# Reshaping a nanobody against an archaeal carboxymuconolactone decarboxylase family protein

A lone tyrosine stood out among the phenylalanines and glutamates of a largely helical site on the target, a carboxymuconolactone decarboxylase family protein from Archaea. The binder was a 121-residue nanobody (VHH).

Target sequence: MGGRKMRSGDEALKAFQKFSEDFPEDFQKFTTFASKPYMFFDPKTRELIITTILAAKGYESEFKFHLNELMRNGFTTEELKNLLLLLLIYLGAPKFLQVFRWCKEEGKL

Starting nanobody: QVQLQESGGGLVQAGGSLRLSCTYSGQSSFIYAVGWFRQAPGKERETVATIWKNGKSAQYADAVKGRFTISRDNAKDTVYLEMNSLKPEDTAVYYCASGAIRGGGGFEINWGQGTQVTVSS

Predicted starting complex, target first:
């Protein structure tokens, strides 16, 4: 388990667990605050917003997770293609190509 | 993904009591909280009670404080809502929900199917 540093979900999860243990009152407030937008938007709209932000920031693992959630909530392949074209227009070809590859790796294109 | 199943709903007279159960299962990374929500016809879903895994105890909506108690049995992966001194205003579909964080730092909120609670006068 030694010295490999990972920017994996395992490290982020452990950080959240430690956050909850070391700062339980603040963690409770944080999760209470964060839950409101999750419940405000319908699932398709929520996942579209999150997936787009993650694509723009380049968080591959988180993007792939939320892309799968977005498609499960009724986002179609045609909608996905148009989302990618919006990324091309507003974020440029390198980001478009990166996210297009991620979508193909997840089997969504 | 966490799956939740509610039980214990039904019809009860005002002043009566019910105990709701929520059993959760399925793949999850870190379930940090489980809660009860309710939705009356034509109204928005609202928080009833929430219990966190660590630290602070339960949190309750003002309308149910002193009457409802949420509790957690980790051995059975079950959360309970004991509802006492029930009022007609408590009539709603009651939903169990989990808050979880998965690998990659993604939040997950999962809902049960709901159980009807009807309080007659």
């Amino acid at each position: 388990m030694g010295g490999r540093k990972m920017r994996s979900g395992d490290e982020a999860l452990k950080a959240f667990q430690k956050f909850s243990e070391d700062f339980p009152e603040d963690f409770q407030k944080f999760t209470t605050f964060a839950s409101k937008p999750y419940m405000f938007f319908d699932p398709k709209t929520r996942e579209l917003i999150i997936t787009t932000i993650l694509a723009a920031k380049g968080y591959e693992s988180e993007f792939k997770f939320h892309l799968n959630e977005l498609m499960r909530n009724g986002f179609t392949t045609e909608e996905l293609k148009n989302l990618l074209l919006l990324l091309l227009i507003y974020l440029g070809a390198p980001k478009f190509l990166q996210v297009f590859r991620w979508c193909k790796e997840e089997g969504k294109l | 993904q966490v799956q939740l199943q509610e039980s214990g709903g039904g019809l009860v007279q005002a002043g009566g009591s019910l105990r709701l159960s929520c059993t959760y299962s399925g793949q999850s990374s870190f379930i940090y909280a489980v809660g009860w929500f309710r939705q009356a016809p034509g109204k928005e879903r609202e928080t009833v009670a929430t219990i966190w895994k660590n630290g602070k105890s339960a949190q309750y909506a003002d309308a149910v404080k002193g009457r409802f108690t949420i509790s957690r049995d980790n051995a059975k992966d079950t959360v309970y809502l004991e509802m006492n001194s029930l009022k007609p205003e408590d009539t709603a579909v009651y939903y169990c929900a989990s808050g979880a964080i998965r690998g990659g730092g993604g939040f997950e909120i999962n809902w049960g199917q709901g159980t009807q609670v009807t309080v007659s006068s």

All structures and effects described here came from computational prediction, not from experiment. Residues are numbered sequentially along each chain, not by an antibody scheme.

That tyrosine, target Y38, began against F107 and I109 of the binder's CDR3. In the same loop, I101 met target L13, F16 and F27, and R102 lay on target F65. From CDR1, binder F30 covered target L13, Q17 and S20, while binder Y32 met target F27 and T31. In CDR2, W52 and N54 hydrogen-bonded to target T31 and S20, respectively, and framework F37 and W111 rested on target M39.

A script chose the swaps, all in the binder. Each variant was built on, and compared with, the best design so far, the incumbent.

## 1. F107S

With F107S in the binder, predicted binding went down sharply. The CDR3 phenylalanine had lain against target F30 and Y38, and the serine variant could not be placed reliably. A small hydroxyl side chain presumably could not replace a ring on that aromatic surface. The starting design remained the incumbent.

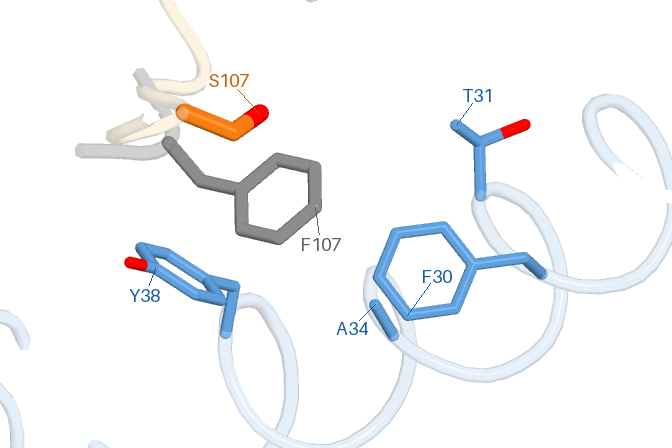
F107S laid onto the earlier design's pose near target F30, T31, A34 and Y38, with the old side chain gray, the new one orange and target residues blue. Only one of the repeated predictions is pictured each time, with dashes for its possible hydrogen bonds; the text goes by what most predictions agree on, which may be fewer bonds.

## 2. S57I and R102G

The S57I/R102G mutant was expected to bind far less avidly than the incumbent. Binder S57, in CDR2, had only grazed target Q28, whereas R102 had rested on target F65. No dependable pose emerged. Removing the arginine's long side chain seemed the likelier cause, but the swaps were not separated, and neither was kept.

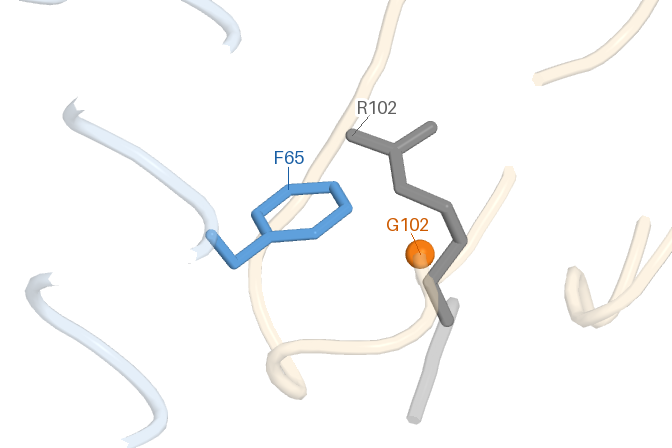
R102G beside target F65.

## 3. R102F

R102F left the binder's modelled hold on the target looser. A ring might seem a natural partner for target F65, yet the variant had no trustworthy pose. Hydrophobic bulk was apparently no substitute for arginine's reach, flexibility or charge, and R102 stayed.

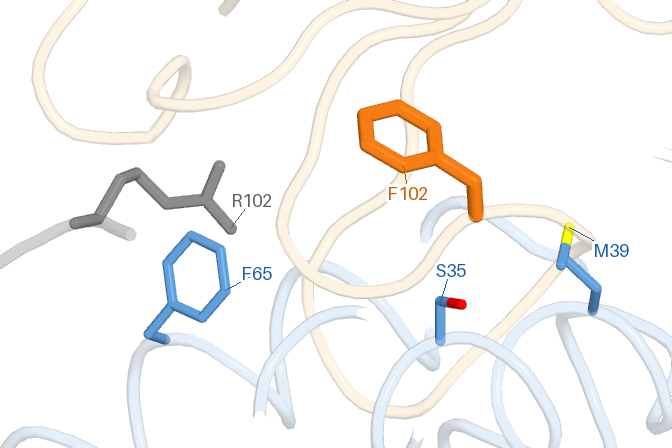
R102F laid onto the earlier design's pose, with target S35, M39 and F65.

## 4. S28G and G104Y

Predicted affinity for the S28G/G104Y variant went up. In CDR3, G104 had only skimmed target G9 and E62. The tyrosine settled against target G9, A12, S61, E62 and F65, with a backbone hydrogen bond to target H66. In CDR1, position 28 went from no consistent contact to brushing target L13.

Binder F30 also picked up target F16 and F27, while binder F37, R102 and I109 lost their packing with target M39, F65 and Y38, respectively. A ring filling unused space was the plausible source of the gain, though neither swap was tested alone. Both entered the new incumbent.

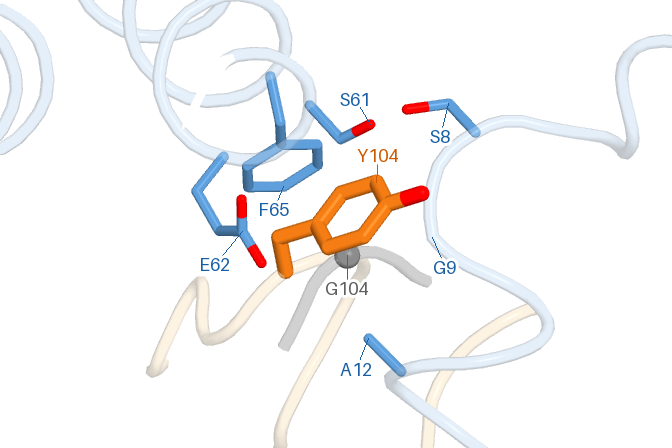
G104Y among target S8, G9, A12, S61, E62 and F65.

## 5. W52H and I109V

According to the prediction, W52H with I109V made the binder worse at holding the target. The histidine preserved the tryptophan's contact with target Q28 and its hydrogen bond to target T31. The shorter valine drew back from target M39, on which I109 now rested, and binder N54 lost contact with target E21. Either smaller side chain could have cost buried surface, and both were dropped.

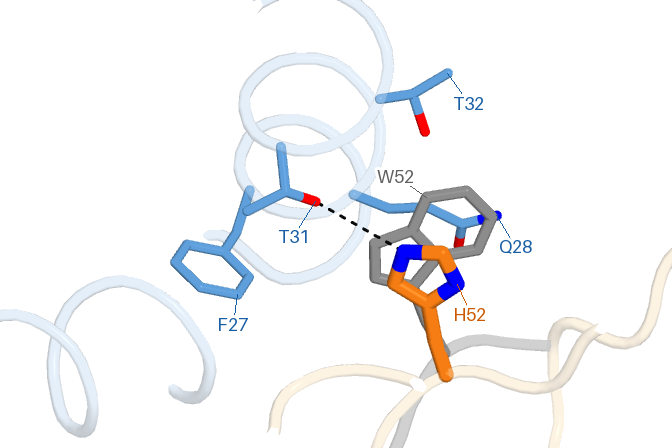
W52H near target F27, Q28, T31 and T32.

## 6. S57A and F107Y

With S57A and F107Y, predicted binding stayed about level. Y107 still lay against target Y38, but lacked the phenylalanine's packing with target F30 and the backbone hydrogen bond it had by then made to target Y38. A57 gave up a marginal touch on target Q28. Set beside the serine result, this suggested that having a ring at 107 mattered more than its exact contacts. The incumbent stood.

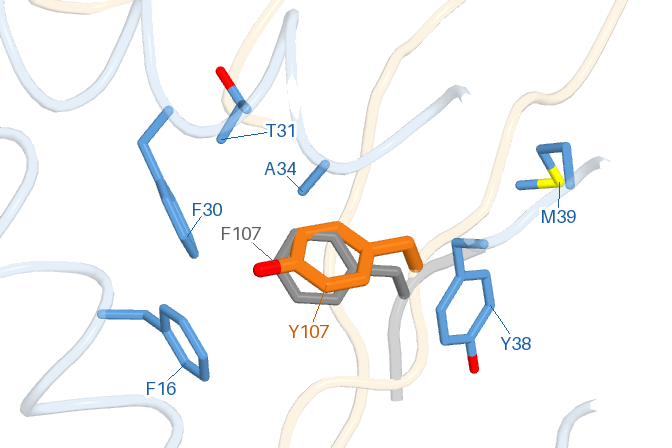
F107Y with target F16, F30, T31, A34, Y38 and M39.

## 7. N54A

The N54A mutant was expected to bind about as well as the incumbent. The CDR2 asparagine had hydrogen-bonded to target S20 and leaned on target S20 and E21; alanine merely brushed these and target P24. The bond was apparently worth little, as often happens where water can serve as an alternative partner. The swap was not adopted.

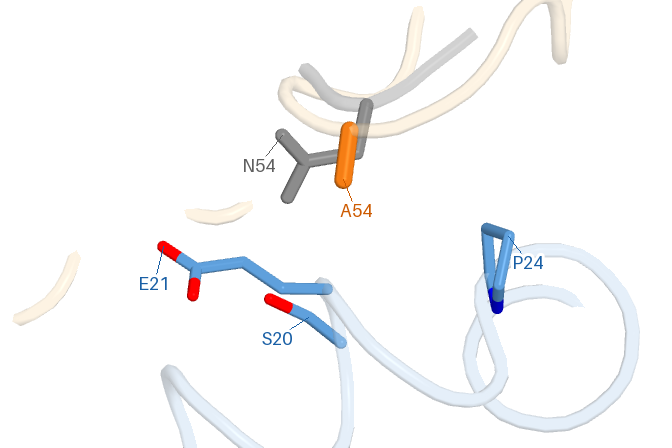
N54A beside target S20, E21 and P24.

## 8. S57D and I109V

S57D and I109V left the modelled hold essentially as it was. D57 found no lasting partner in place of the serine's faint contact with target Q28, and this time V109 stayed against target M39. Binder N54 again lost target E21. Since valine was tolerated here, W52H became the stronger suspect in variant 5, although the companion swaps differed. Nothing was carried forward.

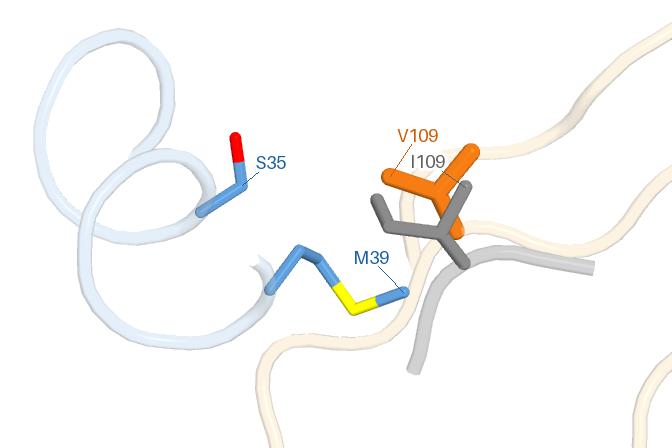
I109V beside target S35 and M39.

## 9. Y104F

Predicted affinity for the Y104F variant stayed about the same. The phenylalanine kept target G9, S61, E62 and F65, traded target A12 for S8, and lacked the backbone hydrogen bond to target H66. The ring therefore seemed to be the useful part, with both the hydroxyl and that bond dispensable. Tyrosine remained in the incumbent.

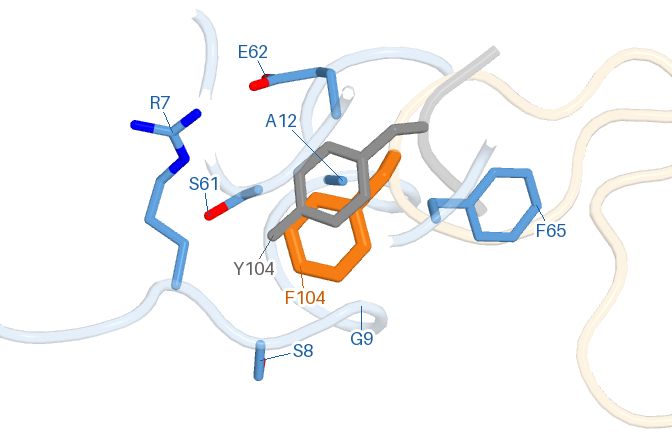
Y104F among target S8, G9, A12, S61, E62 and F65.

## 10. S57A and I101L

According to the prediction, S57A with I101L made the binder no better or worse at holding the target. Leucine kept the isoleucine's contacts with target F16 and F27 but let go of target L13, while binder F107 gained target T31. A57 again slipped away from target Q28. The target's aromatic pair appeared to accept either aliphatic shape, and the incumbent was unchanged.

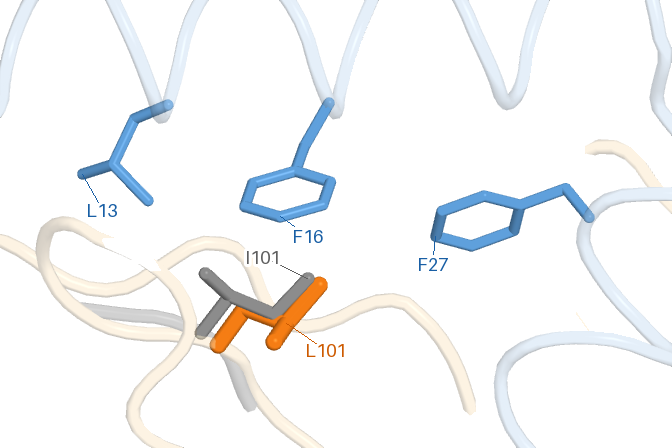
I101L against target L13, F16 and F27.

## 11. S57R and I101P

With S57R and I101P, predicted binding fell steeply. The model found no convincing pose, so the fate of I101's contacts with target L13, F16 and F27 could not be read. Proline restricts the backbone and offers less hydrophobic reach, which may have disrupted CDR3. A bulky arginine near target Q28 could also have contributed. Both swaps were discarded.

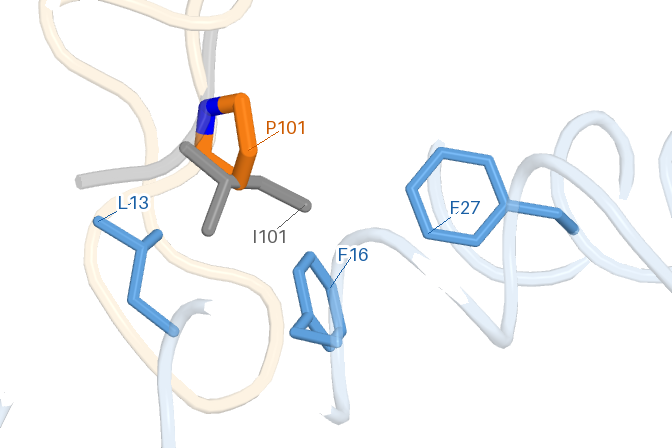
I101P with target L13, F16 and F27.

## 12. Q59R and R102V

The Q59R/R102V mutant was expected to bind less avidly than the incumbent. By now binder R102 formed a salt bridge with target E69, despite the like charge of target R72 nearby. Valine lost that bridge and only grazed target L13. In CDR2, R59 replaced a slight touch on target Q28 with a hydrogen bond to target T32.

Every variant lacking R102 had fared worse, which pointed to the arginine, though only R102F tested it alone. The pair was not kept.

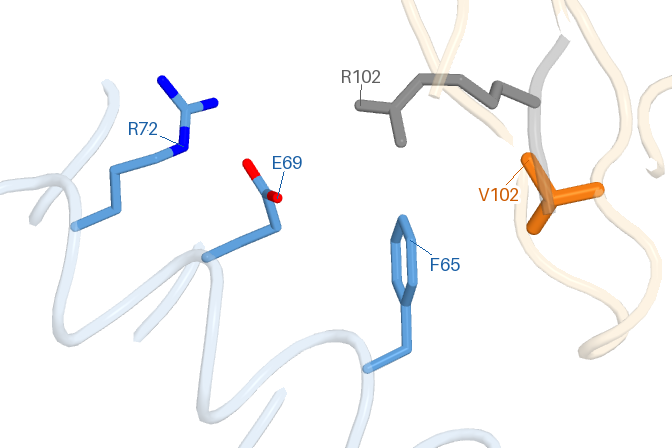
R102V with target F65, E69 and R72.

## 13. F30L and K56G

F30L and K56G left the modelled hold about where it had been. At binder position 30, leucine retained target F16 and Q17 but lost the phenylalanine's reach to target S20 and F27. G56, in CDR2, came lightly against target E25 and Q28, where lysine had made no regular contact, and binder N54 lost its packing with target S20 and E21. A smaller hydrophobe seemed adequate in this pairing, but the incumbent stayed.

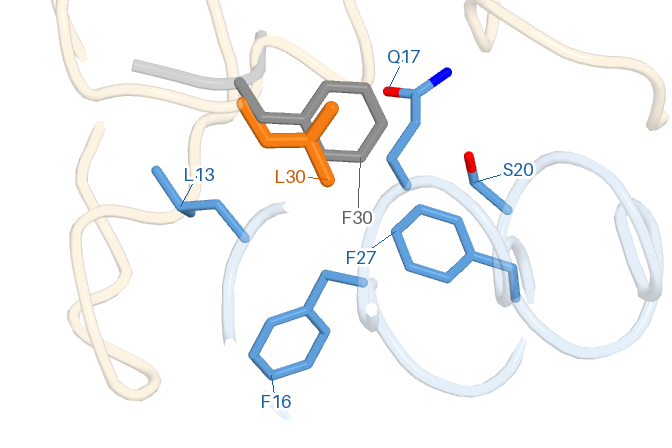
Binder F30L near target L13, F16, Q17, S20 and F27.

## 14. F30G

Predicted affinity for the F30G variant went down a long way. Glycine removed the whole side chain that had covered target F16, Q17, S20 and F27, and no reliable pose remained. Taken with the leucine result, this suggested that binder position 30 needed hydrophobic bulk, though added loop flexibility may also have hurt. The phenylalanine was retained.

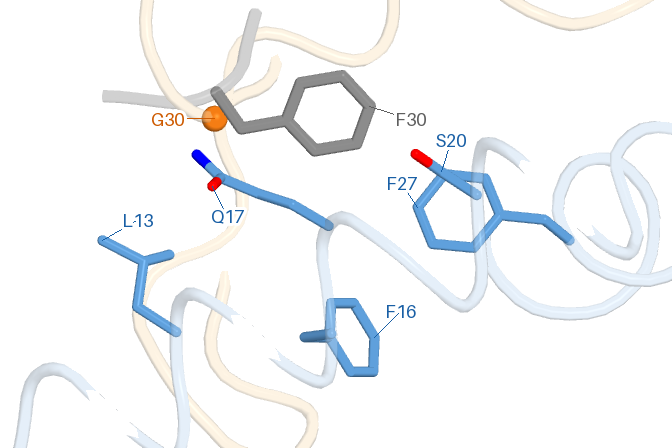
Binder F30G with target L13, F16, Q17, S20 and F27.

## 15. F30L and G105S

According to the prediction, F30L with G105S made the binder worse at holding the target. L30 again kept only target F16 and Q17, and binder N54 lost target E21. In CDR3, G105 had lightly touched target F16, Y38 and H66, whereas serine pressed against target F16.

Because F30L had been tolerated earlier, suspicion fell on placing a polar hydroxyl against an aromatic face, although K56G might have masked a cost of leucine in variant 13. Neither swap was kept.

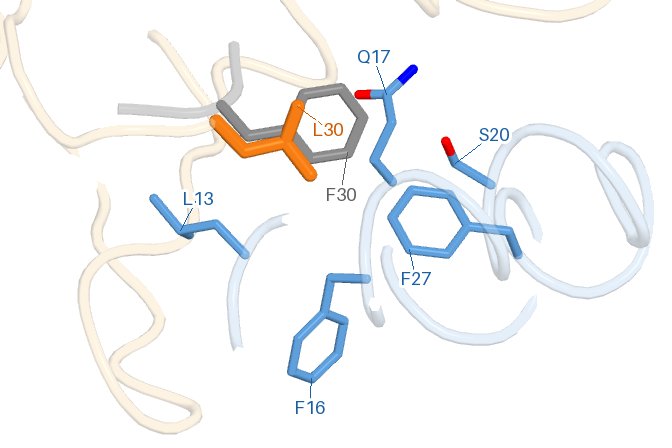
Binder F30L, this time paired with G105S, near target L13, F16, Q17, S20 and F27.

## 16. G105L

With G105L, predicted binding went up. Where glycine had made only glancing contacts, leucine fitted against target F16 and F30. This was a lone swap, so the gain belonged to it. The position evidently had room for a side chain, and a nonpolar one probably suited the target's rings better than serine had. This variant became the incumbent.

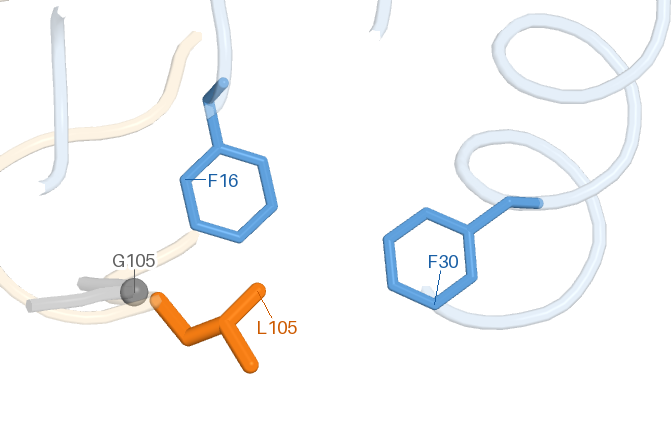
G105L against target F16 and F30.

## 17. W52H and G103L

The W52H/G103L mutant was expected to bind far less avidly than the incumbent, and it could not be positioned with confidence. Binder W52 had engaged target Q28 and T31, while G103 in CDR3 had sat lightly against target G9, A12, L13 and F65. W52H had accompanied a smaller loss in variant 5, so leucine may have added a clash or disfavored a turn that needed glycine. Both swaps were dropped.

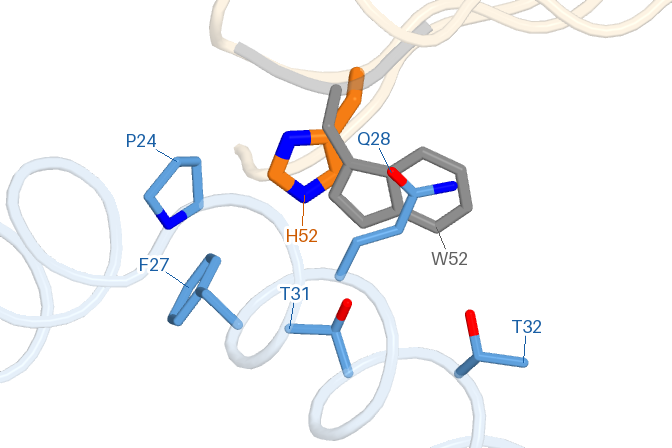
W52H with target P24, F27, Q28, T31 and T32.

## 18. Y32I

Y32I left the modelled hold looser. Isoleucine met target F27 and T31 just as the CDR1 tyrosine had, so the direct contacts did not explain the loss. Elsewhere, binder F30 lost target F16, W52 lost its hydrogen bond to target T31, and N54 lost target E21, though F107 gained target T31. The ring may have braced the neighboring loops, and it was retained.

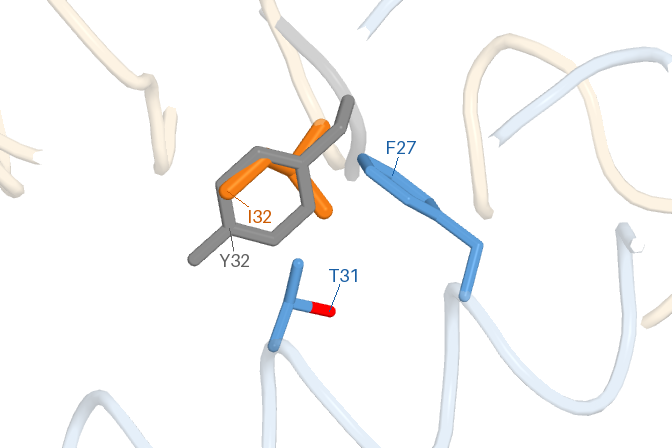
Y32I beside target F27 and T31.

## 19. S29V and G106V

Predicted affinity for the S29V/G106V variant went up. In CDR3, G106 had hovered near target Y38, F65 and H66, and valine sat firmly against target F65 and E69. In CDR1, V29 just reached target L13, where serine had had no stable partner. Binder K56 lost a contact it had acquired with target E25. The added packing made V106 the likelier contributor, but the swaps were not tested apart. Both were kept.

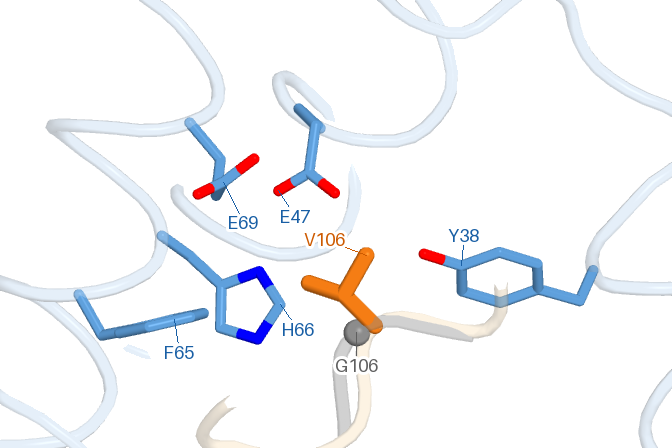
G106V among target Y38, E47, F65, H66 and E69.

## The final design

Variant 19 was the best overall, carrying S28G, S29V, G104Y, G105L and G106V. It was predicted to bind far better than the starting nanobody, with a confidently modelled interface.

Final sequence: QVQLQESGGGLVQAGGSLRLSCTYSGQGVFIYAVGWFRQAPGKERETVATIWKNGKSAQYADAVKGRFTISRDNAKDTVYLEMNSLKPEDTAVYYCASGAIRGYLVFEINWGQGTQVTVSS

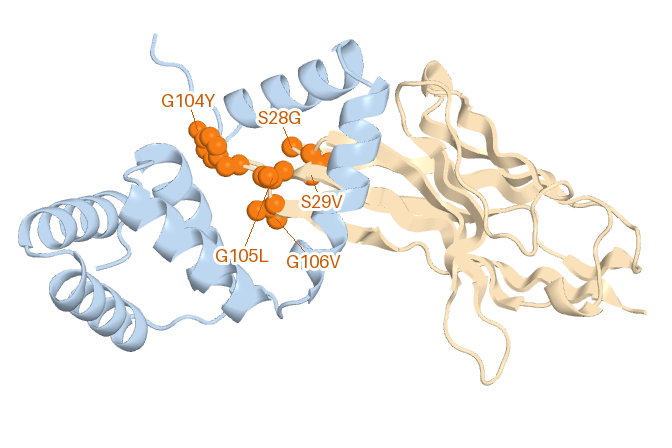
The final complex, with the target pale blue, the binder pale orange and side chains that differ from the start shown as orange spheres.

## What this target wanted

The predictions favored nonpolar side chains in place of the glycines at binder positions 104 to 106. That meant an aromatic ring at 104, spanning target G9 to F65, leucine at 105 against target F16 and F30, and valine at 106 against target F65 and E69. Only the leucine's gain was isolated.

Around that core, they favored a ring at binder 107 for target Y38, isoleucine or leucine at 101 for target F16 and F27, and a large hydrophobe at 30 for target F16 and Q17. Tyrosine at binder 32 and probably tryptophan at 52 were worth keeping near target T31, as was arginine at 102, opposite target E69. Binder N54 was dispensable, 109 tolerated valine in one pairing, and 57 accepted alanine or aspartate.

The predictions argued against stripping the side chain at binder 30, serine at 107, isoleucine at 32 and replacing R102. On weaker evidence from paired swaps, they also disfavored histidine at 52, proline at 101, leucine at 103 and serine at 105. Overall, covering the target's aromatic surface appeared to count for more than any one hydrogen bond.